# Side-chain swaps in a minibinder against an HPr domain-containing protein

The target is an HPr domain-containing protein from Hungatella hathewayi.

Target sequence: MMEREVICGLPAGIHARTAVELYCLAKKYSGTMTLEHEGVCSNLLSMLDIMRLNVACGDKVRLAIQSPEETMAMEAIVNYIQGGQL

Starting binder sequence: GISVKIFPLREDDDEIDVALSAEIETDKGKHSLFIVLMIDKENGTIDLVAAQDKNGDVVELAEKYDPSMSIEEIIRNAAEKYSEKV

The predicted pose of the binder on its target:
Amino acid sequence: MMEREVICGLPAGIHARTAVELYCLAKKYSGTMTLEHEGVCSNLLSMLDIMRLNVACGDKVRLAIQSPEETMAMEAIVNYIQGGQL
Amino acid sequence: GISVKIFPLREDDDEIDVALSAEIETDKGKHSLFIVLMIDKENGTIDLVAAQDKNGDVVELAEKYDPSMSIEEIIRNAAEKYSEKV
Repeated sequence: MMEREVICGLPAGIHARTAVELYCLAKKYSGTMTLEHEGVCSNLLSMLDIMRLNVACGDKVRLAIQSPEETMAMEAIVNYIQGGQL
Repeated sequence: GISVKIFPLREDDDEIDVALSAEIETDKGKHSLFIVLMIDKENGTIDLVAAQDKNGDVVELAEKYDPSMSIEEIIRNAAEKYSEKV
């Protein structure tokens, strides 16, 4: 299992469009992937959970990944949340 | 027929993010679709952002609707657009 704290660099934060993009990215990987913001924990394989997380640009979030692919998944998801383009 | 559950997710000065869980009855049975909408307060449109099937497969969309369009019409249009892309 890998865990990291990430500062959101997405200019509009995590909202409808970016939540969909984050879900589609996470879906490429197997295992358990969660993102936490202010005590609210979201399953990255649930678009509804992601959209409810209410993350703004500059917010700190905690990403936890338990996967055979966790190194690759962590790199990709962290890059996206930090403002990288898919 | 159409059966729908509405999930209001996020609101700020410029937009409301909403998800719909729709059950659509056809001659071939029930179909489930999770639909992501963004209500654009500034422009007065309802933007169709994405649709997801029961298997978690997502199609990103870019349709815009007049606020007077019924939720049933929006769901039927989303299902049509989803079917065109899969």

All structures and outcomes here reflect how a predictive model sees the interface, and none is a laboratory measurement.

## Step 1: Phe7Met

Binder Phe7, on the first strand, rests against target Leu48 and is swapped for methionine. Predicted binding is essentially unchanged. Met7 finds no steady partner, while binder Arg10 and Glu15 pick up contacts with target His15, which may offset the loss. The starting sequence remains the working design.

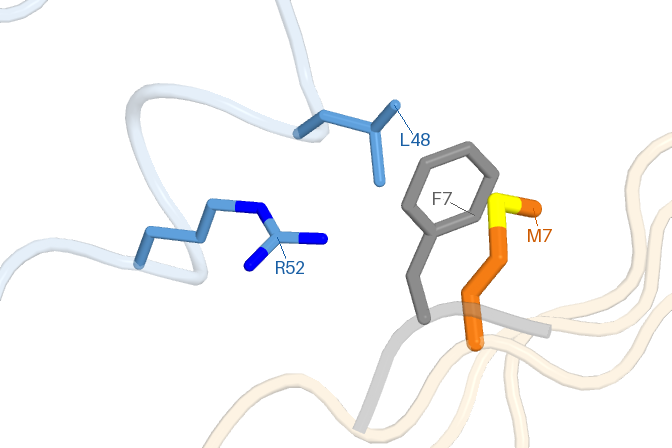
Phe7Met near target Leu48 and Arg52, with the old side chain in gray, the new one in orange and target residues in blue. Here and below, any dashes link polar atoms that lie close in one sampled model; a bond that most other predictions lack is treated as absent in the text.

## Step 2: Ala62Asp

Binder Ala62 lies in a loop and has no lasting contact with the target. With aspartate there, predicted affinity rises. Asp62 forms a salt bridge with target Arg17, and binder Arg10 and Glu15 engage target His15. Similar His15 contacts brought no net gain in step 1, so the charge pair is the likelier cause. The swap enters the working design.

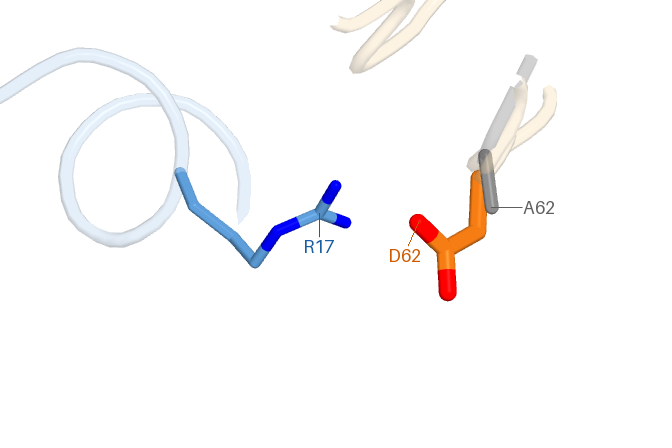
Ala62Asp beside target Arg17.

## Step 3: Gln52Leu

On the fourth strand, binder Gln52 hydrogen-bonds to target Tyr23 and lies against Met47. Leucine takes its place, and the modelled interface deteriorates. Leu52 touches both residues but cannot form the hydrogen bond. Farther away, binder Leu9, Arg10 and Glu15 lose contacts with target Leu48, Ile14 and His15, respectively, so the cost may not be purely local. Gln52 stays.

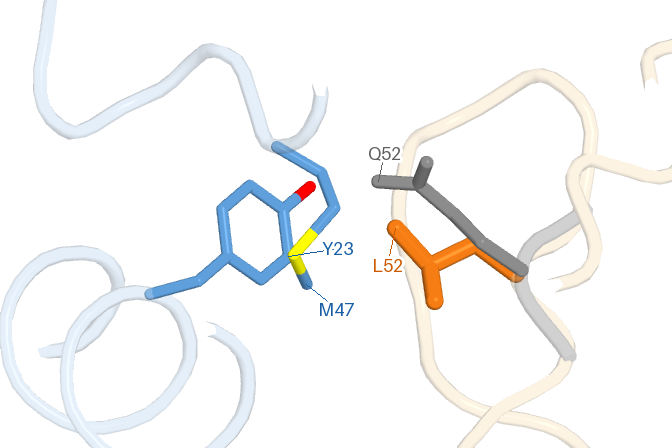
Gln52Leu with target Tyr23 and Met47.

## Step 4: Ala50Phe

Binder Ala50, on the same strand, meets target Val20 and is enlarged to phenylalanine. Predicted affinity falls. The ring reaches target Tyr23 and Met47 as well as Val20, but binder Leu9, Arg10 and Glu15 suffer the same losses as in step 3. The extra bulk plausibly shifts the sheet against the target's helices, and the swap is dropped.

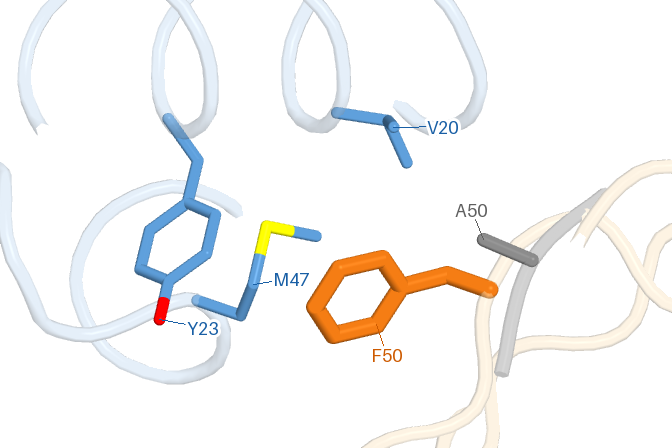
Ala50Phe among target Val20, Tyr23 and Met47.

## Step 5: Phe7Leu, Arg10His and Leu61Arg

Binder Phe7 touches target Leu48, while Arg10 lies against target His15 and hydrogen-bonds to the Ile14 backbone. In a binder loop, the Leu61 backbone hydrogen-bonds to target Arg17. With all three swapped, the modelled interaction gets weaker.

Leu7 keeps its contact, His10 retains only target His15, and Arg61 puts a positive charge near target Arg17. Repulsion and lost hydrogen bonds are reasonable suspects, though the swaps cannot be judged separately. None is kept.

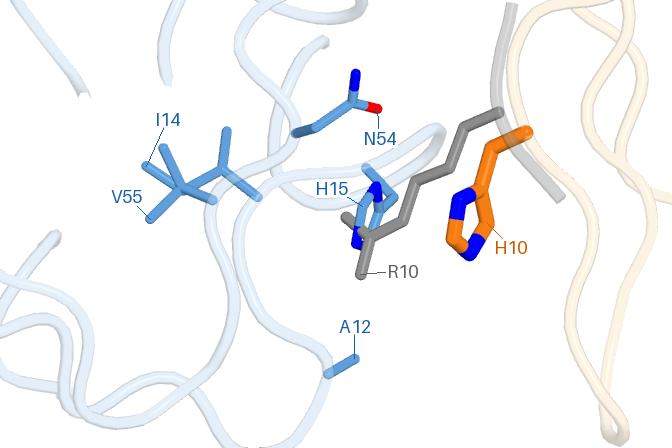
Arg10His with target Ala12, Ile14, His15, Asn54 and Val55.

## Step 6: His31Gln, Phe34Leu and Val58Ser

On the binder's third strand, His31 has no stable target contact and Phe34 covers target Met47 and Leu48. Val58, on the fifth strand, meets target Tyr23, Cys24 and Met47. After the three swaps, predicted binding is sharply reduced, and the model cannot place the binder reliably. Shrinking two nonpolar side chains around target Met47, and making one polar, could undermine that patch, but no single swap is isolated. The working design stands.

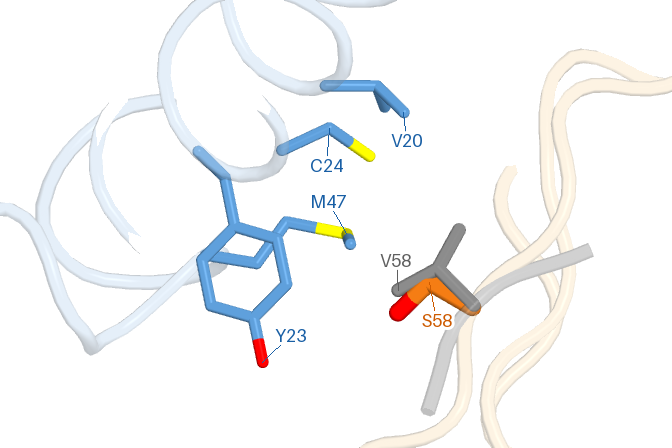
Val58Ser with target Val20, Tyr23, Cys24 and Met47.

## Step 7: Val49Lys

Binder Val49, on the fourth strand, sits against target Ala16 and Arg17. Lysine here makes predicted affinity fall steeply, and no dependable binding arrangement emerges. A positive charge is probably costly on a nonpolar contact so close to the target's arginine. Valine is retained.

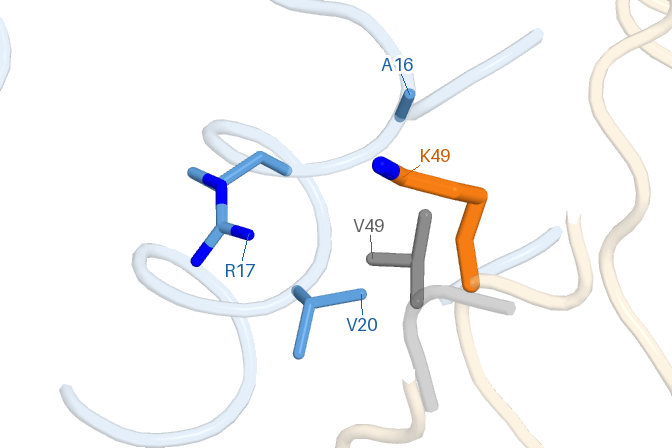
Val49Lys facing target Ala16, Arg17 and Val20.

## Step 8: Asp57Asn

Binder Asp57, on the fifth strand, forms a salt bridge with target Lys27, and asparagine removes its charge. Predicted binding is about the same. Asn57 only grazes the lysine, which suggests that the bridge contributes little, as is common for solvent-exposed charge pairs. The working design keeps Asp57.

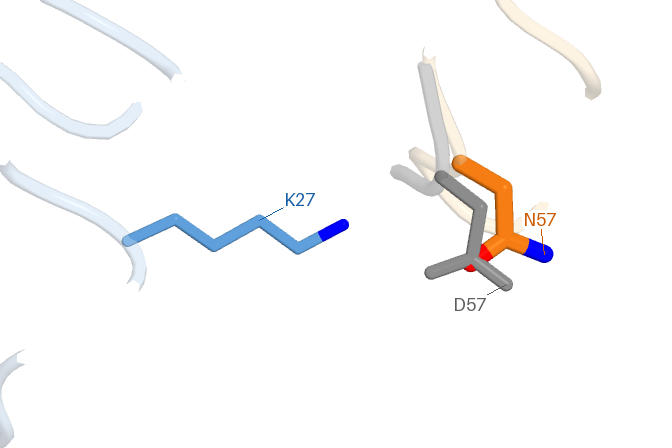
Asp57Asn next to target Lys27.

## Step 9: Leu9Met and Asp17Met

Binder Leu9 contacts target Leu48 and Met51. On the second strand, binder Asp17 touches target Ala16 and hydrogen-bonds to its backbone. When both become methionine, the modelled interface deteriorates severely, leaving the binder's position uncertain. Methionine cannot replace the aspartate's hydrogen bond, which may explain the result, although Leu9Met could also contribute. Both swaps are discarded.

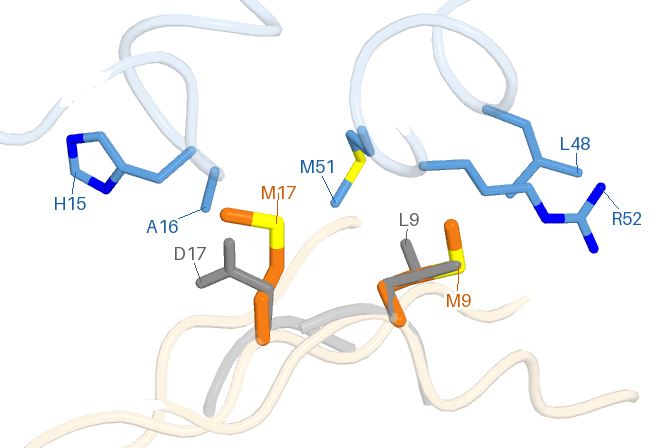
Asp17Met and Leu9Met laid onto the earlier design's pose, with target His15, Ala16, Leu48, Met51 and Arg52.

## Step 10: Val36Ile

From the third strand, binder Val36 touches target Ala16, Val20 and Met51. Isoleucine adds one carbon, and predicted binding is reduced. Ile36 keeps Met51 and gains Met47 but leaves Ala16 and Val20, while binder Phe7 loses target Leu48. The space seems too closely fitted for the larger residue, so Val36 remains.

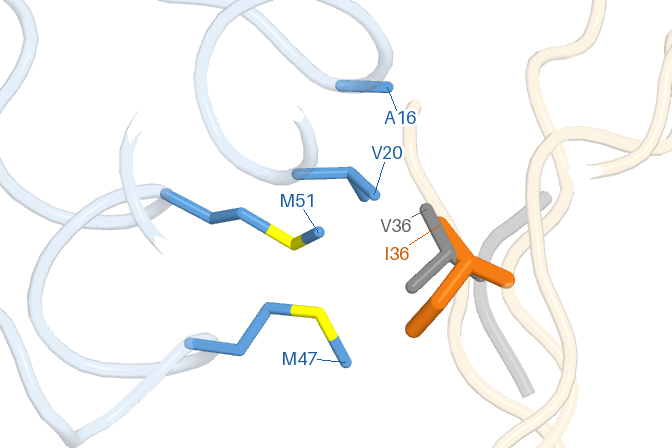
Val36Ile amid target Ala16, Val20, Met47 and Met51.

## Step 11: Phe7Leu, Pro8Phe and Glu15Arg

Binder Phe7 leans on target Leu48, Pro8 has no steady partner, and Glu15 touches and hydrogen-bonds to target His15. With the three swaps together, the modelled interaction gets stronger.

Phe8 spreads across target Leu48, Met51 and Arg52, while binder Leu9 withdraws from Leu48 and Met51. Leu7 holds target Leu48 and adds a backbone hydrogen bond to Arg52. Arg15 stays against target His15 without the hydrogen bond, and binder Arg10 gains one to the target's Met51 backbone. The first strand appears to find a better fit, though credit belongs to the set. All three join the working design.

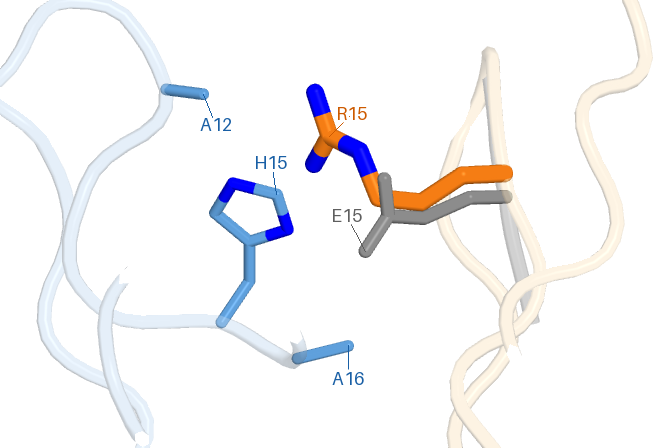
Glu15Arg with target Ala12, His15 and Ala16.

## Step 12: Arg10Lys and Val49Tyr

Binder Arg10 now hydrogen-bonds to the backbone of target Ile14 and Met51 and touches Asn54, while Val49 contacts target Arg17 and Val20. Swapping both leaves predicted affinity about level. Lys10 hydrogen-bonds to target Asn54 instead, and Tyr49 lies against Ala16 and Arg17. Position 49 apparently has room for a large uncharged residue, although the two effects might cancel. Neither swap is adopted.

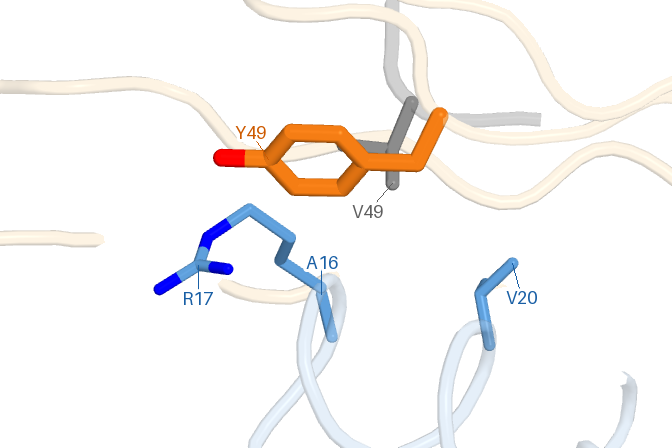
Val49Tyr with target Ala16, Arg17 and Val20.

## Step 13: Val18Met

Binder Val18, on the second strand, only brushes target Met51. With methionine, the modelled interface shows no real change. The longer side chain makes equally marginal contact, suggesting that this position is poorly placed to reach the target. Val18 stays.

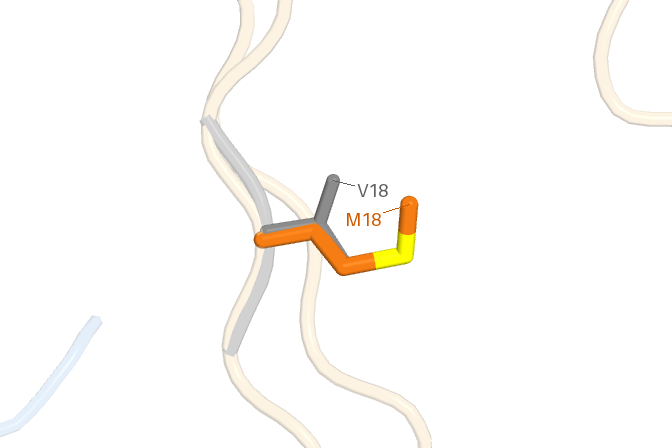
Val18Met, with no target residue close enough to be drawn.

## Step 14: Phe8Met

Binder Phe8, which covers target Leu48, Met51 and Arg52, becomes methionine. Predicted binding is effectively unchanged. Met8 reaches the same residues, so this site probably suits a sizeable nonpolar side chain with or without a ring. The working design keeps Phe8.

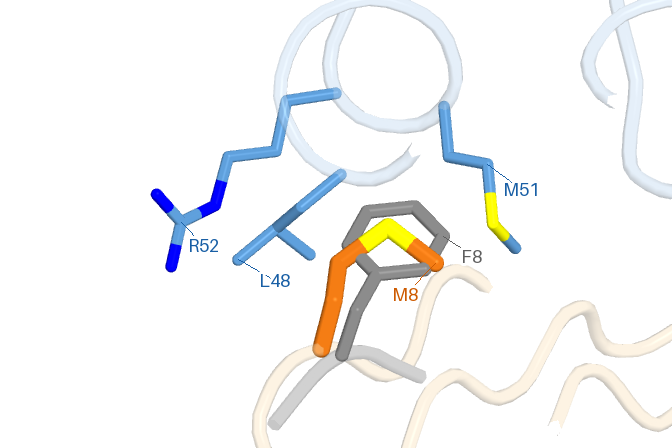
Phe8Met against target Leu48, Met51 and Arg52.

## Step 15: His31Gln and Val49Leu

Binder His31 makes no consistent target contact, and Val49 touches target Arg17 and Val20. With glutamine and leucine in their places, predicted affinity rises. Gln31 still has no steady partner, while Leu49 settles against target Ala16 and Arg17. A better nonpolar fit there is plausible, but an indirect effect of Gln31 cannot be excluded. Both are carried forward.

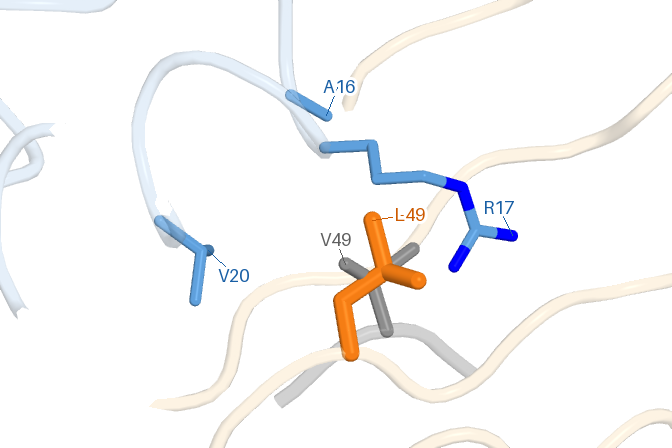
Val49Leu with target Ala16, Arg17 and Val20.

## Step 16: Asp17Leu and Leu49Tyr

Binder Asp17 touches target His15 and Ala16 and hydrogen-bonds to the Ala16 backbone, while Leu49 meets target Ala16 and Arg17. The paired swap makes the modelled interaction much weaker, with no trustworthy docking arrangement. Tyr49 was tolerated in step 12, and step 9 also removed Asp17, so suspicion falls on losing the aspartate, although it is never swapped alone. The pair is set aside.

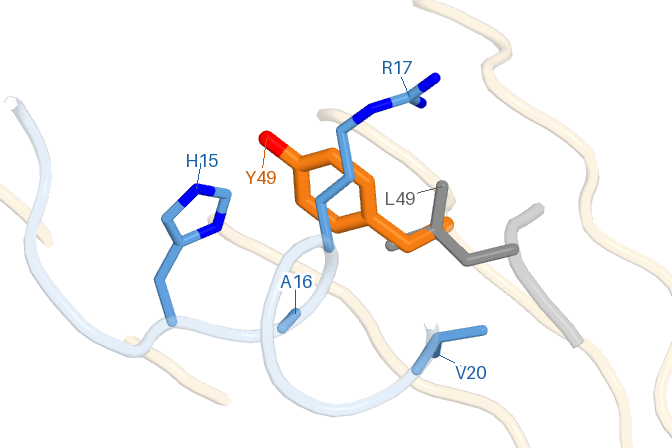
Leu49Tyr near target His15, Ala16, Arg17 and Val20.

## Step 17: Gln52Leu

Binder Gln52 still hydrogen-bonds to target Tyr23 and touches Met47, and leucine is tried in the current working design. The modelled interface improves. Leu52 offers nonpolar contact to both residues, while binder Val36 gains target Met47, Val58 gains Cys24, and Arg10 hydrogen-bonds to the target's Leu53 backbone.

The local trade matches step 3, yet the outcome is reversed. The swaps adopted since then may let the binder accommodate leucine without loosening elsewhere. Leu52 is kept.

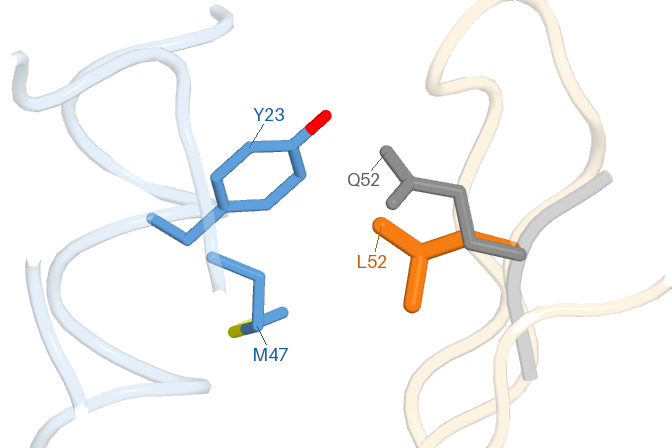
Gln52Leu alongside target Tyr23 and Met47.

## Step 18: Ala19Ser, Glu60Ser and Leu61Asn

Binder Ala19 touches target Met51, Glu60 lies against target Val20 and Cys24 near the like-charged Glu21, and Leu61 skims target Arg17. With all three swapped, predicted binding is reduced. Ser19 keeps its contact, but Ser60 and Asn61 have no steady partners, and binder Val58 leaves target Tyr23 and Cys24. Lost packing may outweigh any relief of repulsion, though the individual effects are unresolved. None is carried forward.

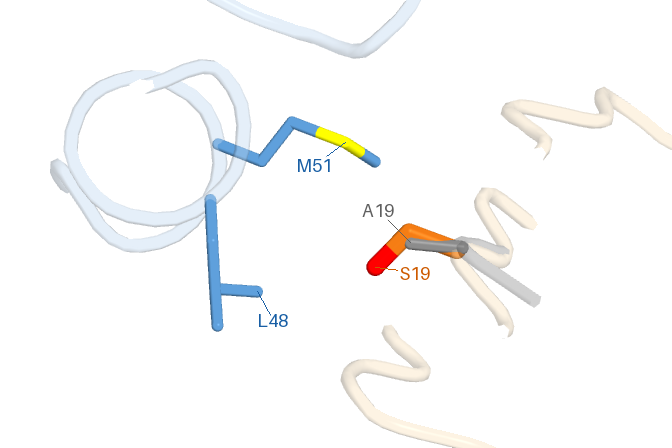
Ala19Ser near target Leu48 and Met51.

## Step 19: Lys5Glu

Binder Lys5, on the first strand, has no persistent target contact. Reversing its charge with glutamate makes predicted affinity fall. Glu5 also lacks a partner, yet binder Asp17 loses target His15 and Val58 loses Tyr23 and Cys24, while Asp57 regains its bridge to target Lys27. The contacts do not explain these distant effects. Lys5 is retained.

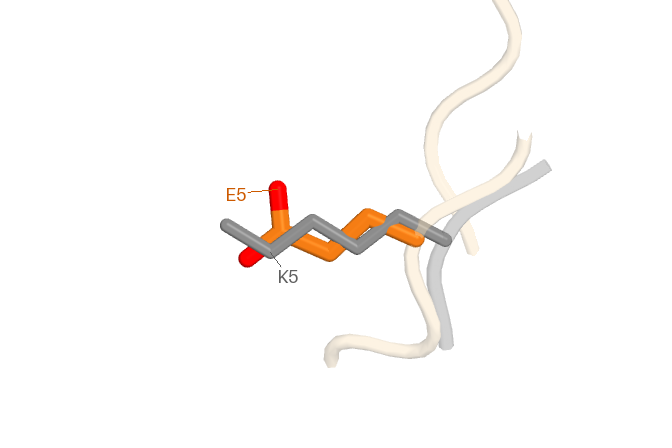
Lys5Glu, with no target residue near enough to be shown.

## The resulting design

The best design overall is the one from step 17, carrying Phe7Leu, Pro8Phe, Glu15Arg, His31Gln, Val49Leu, Gln52Leu and Ala62Asp. Its predicted binding is greatly improved over the start, and its interface is modelled with confidence.

Final binder sequence: GISVKILFLREDDDRIDVALSAEIETDKGKQSLFIVLMIDKENGTIDLLAALDKNGDVVELDEKYDPSMSIEEIIRNAAEKYSEKV

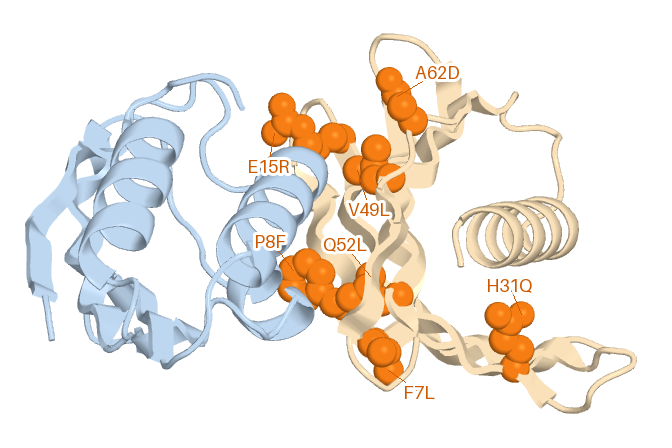
The whole final complex, with the target in pale blue, the binder in pale orange and side chains that differ from the start as orange spheres.

## What the predictions favor for this target

The predictions favor a sheet that lays fitted nonpolar side chains across the target's helices. Binder Leu7, Phe34 and a large residue at position 8, phenylalanine or methionine, cover the region of target Met47, Leu48 and Met51. Binder Leu49 meets target Ala16 and Arg17, while Val58 and Leu52 cover the area around target Tyr23, with Leu52 favored only in the later background. Beside target Val20, binder Ala50 and Val36 are best left small.

Among polar contacts, the predictions favor an acid at binder position 62 opposite target Arg17. They also support keeping binder Asp17 against the target's Ala16 backbone, though that evidence comes from paired swaps. Arginine or lysine at binder position 10 can hydrogen-bond to the target's loops, and the salt bridge to target Lys27 appears dispensable.

The changes to avoid are positive charge near target Arg17, especially at binder position 49, extra bulk at positions 36 and 50, and glutamate at position 5. Shrinking binder Phe34 and Val58 together, or trimming Glu60, also looks risky, although these were tried only alongside other swaps.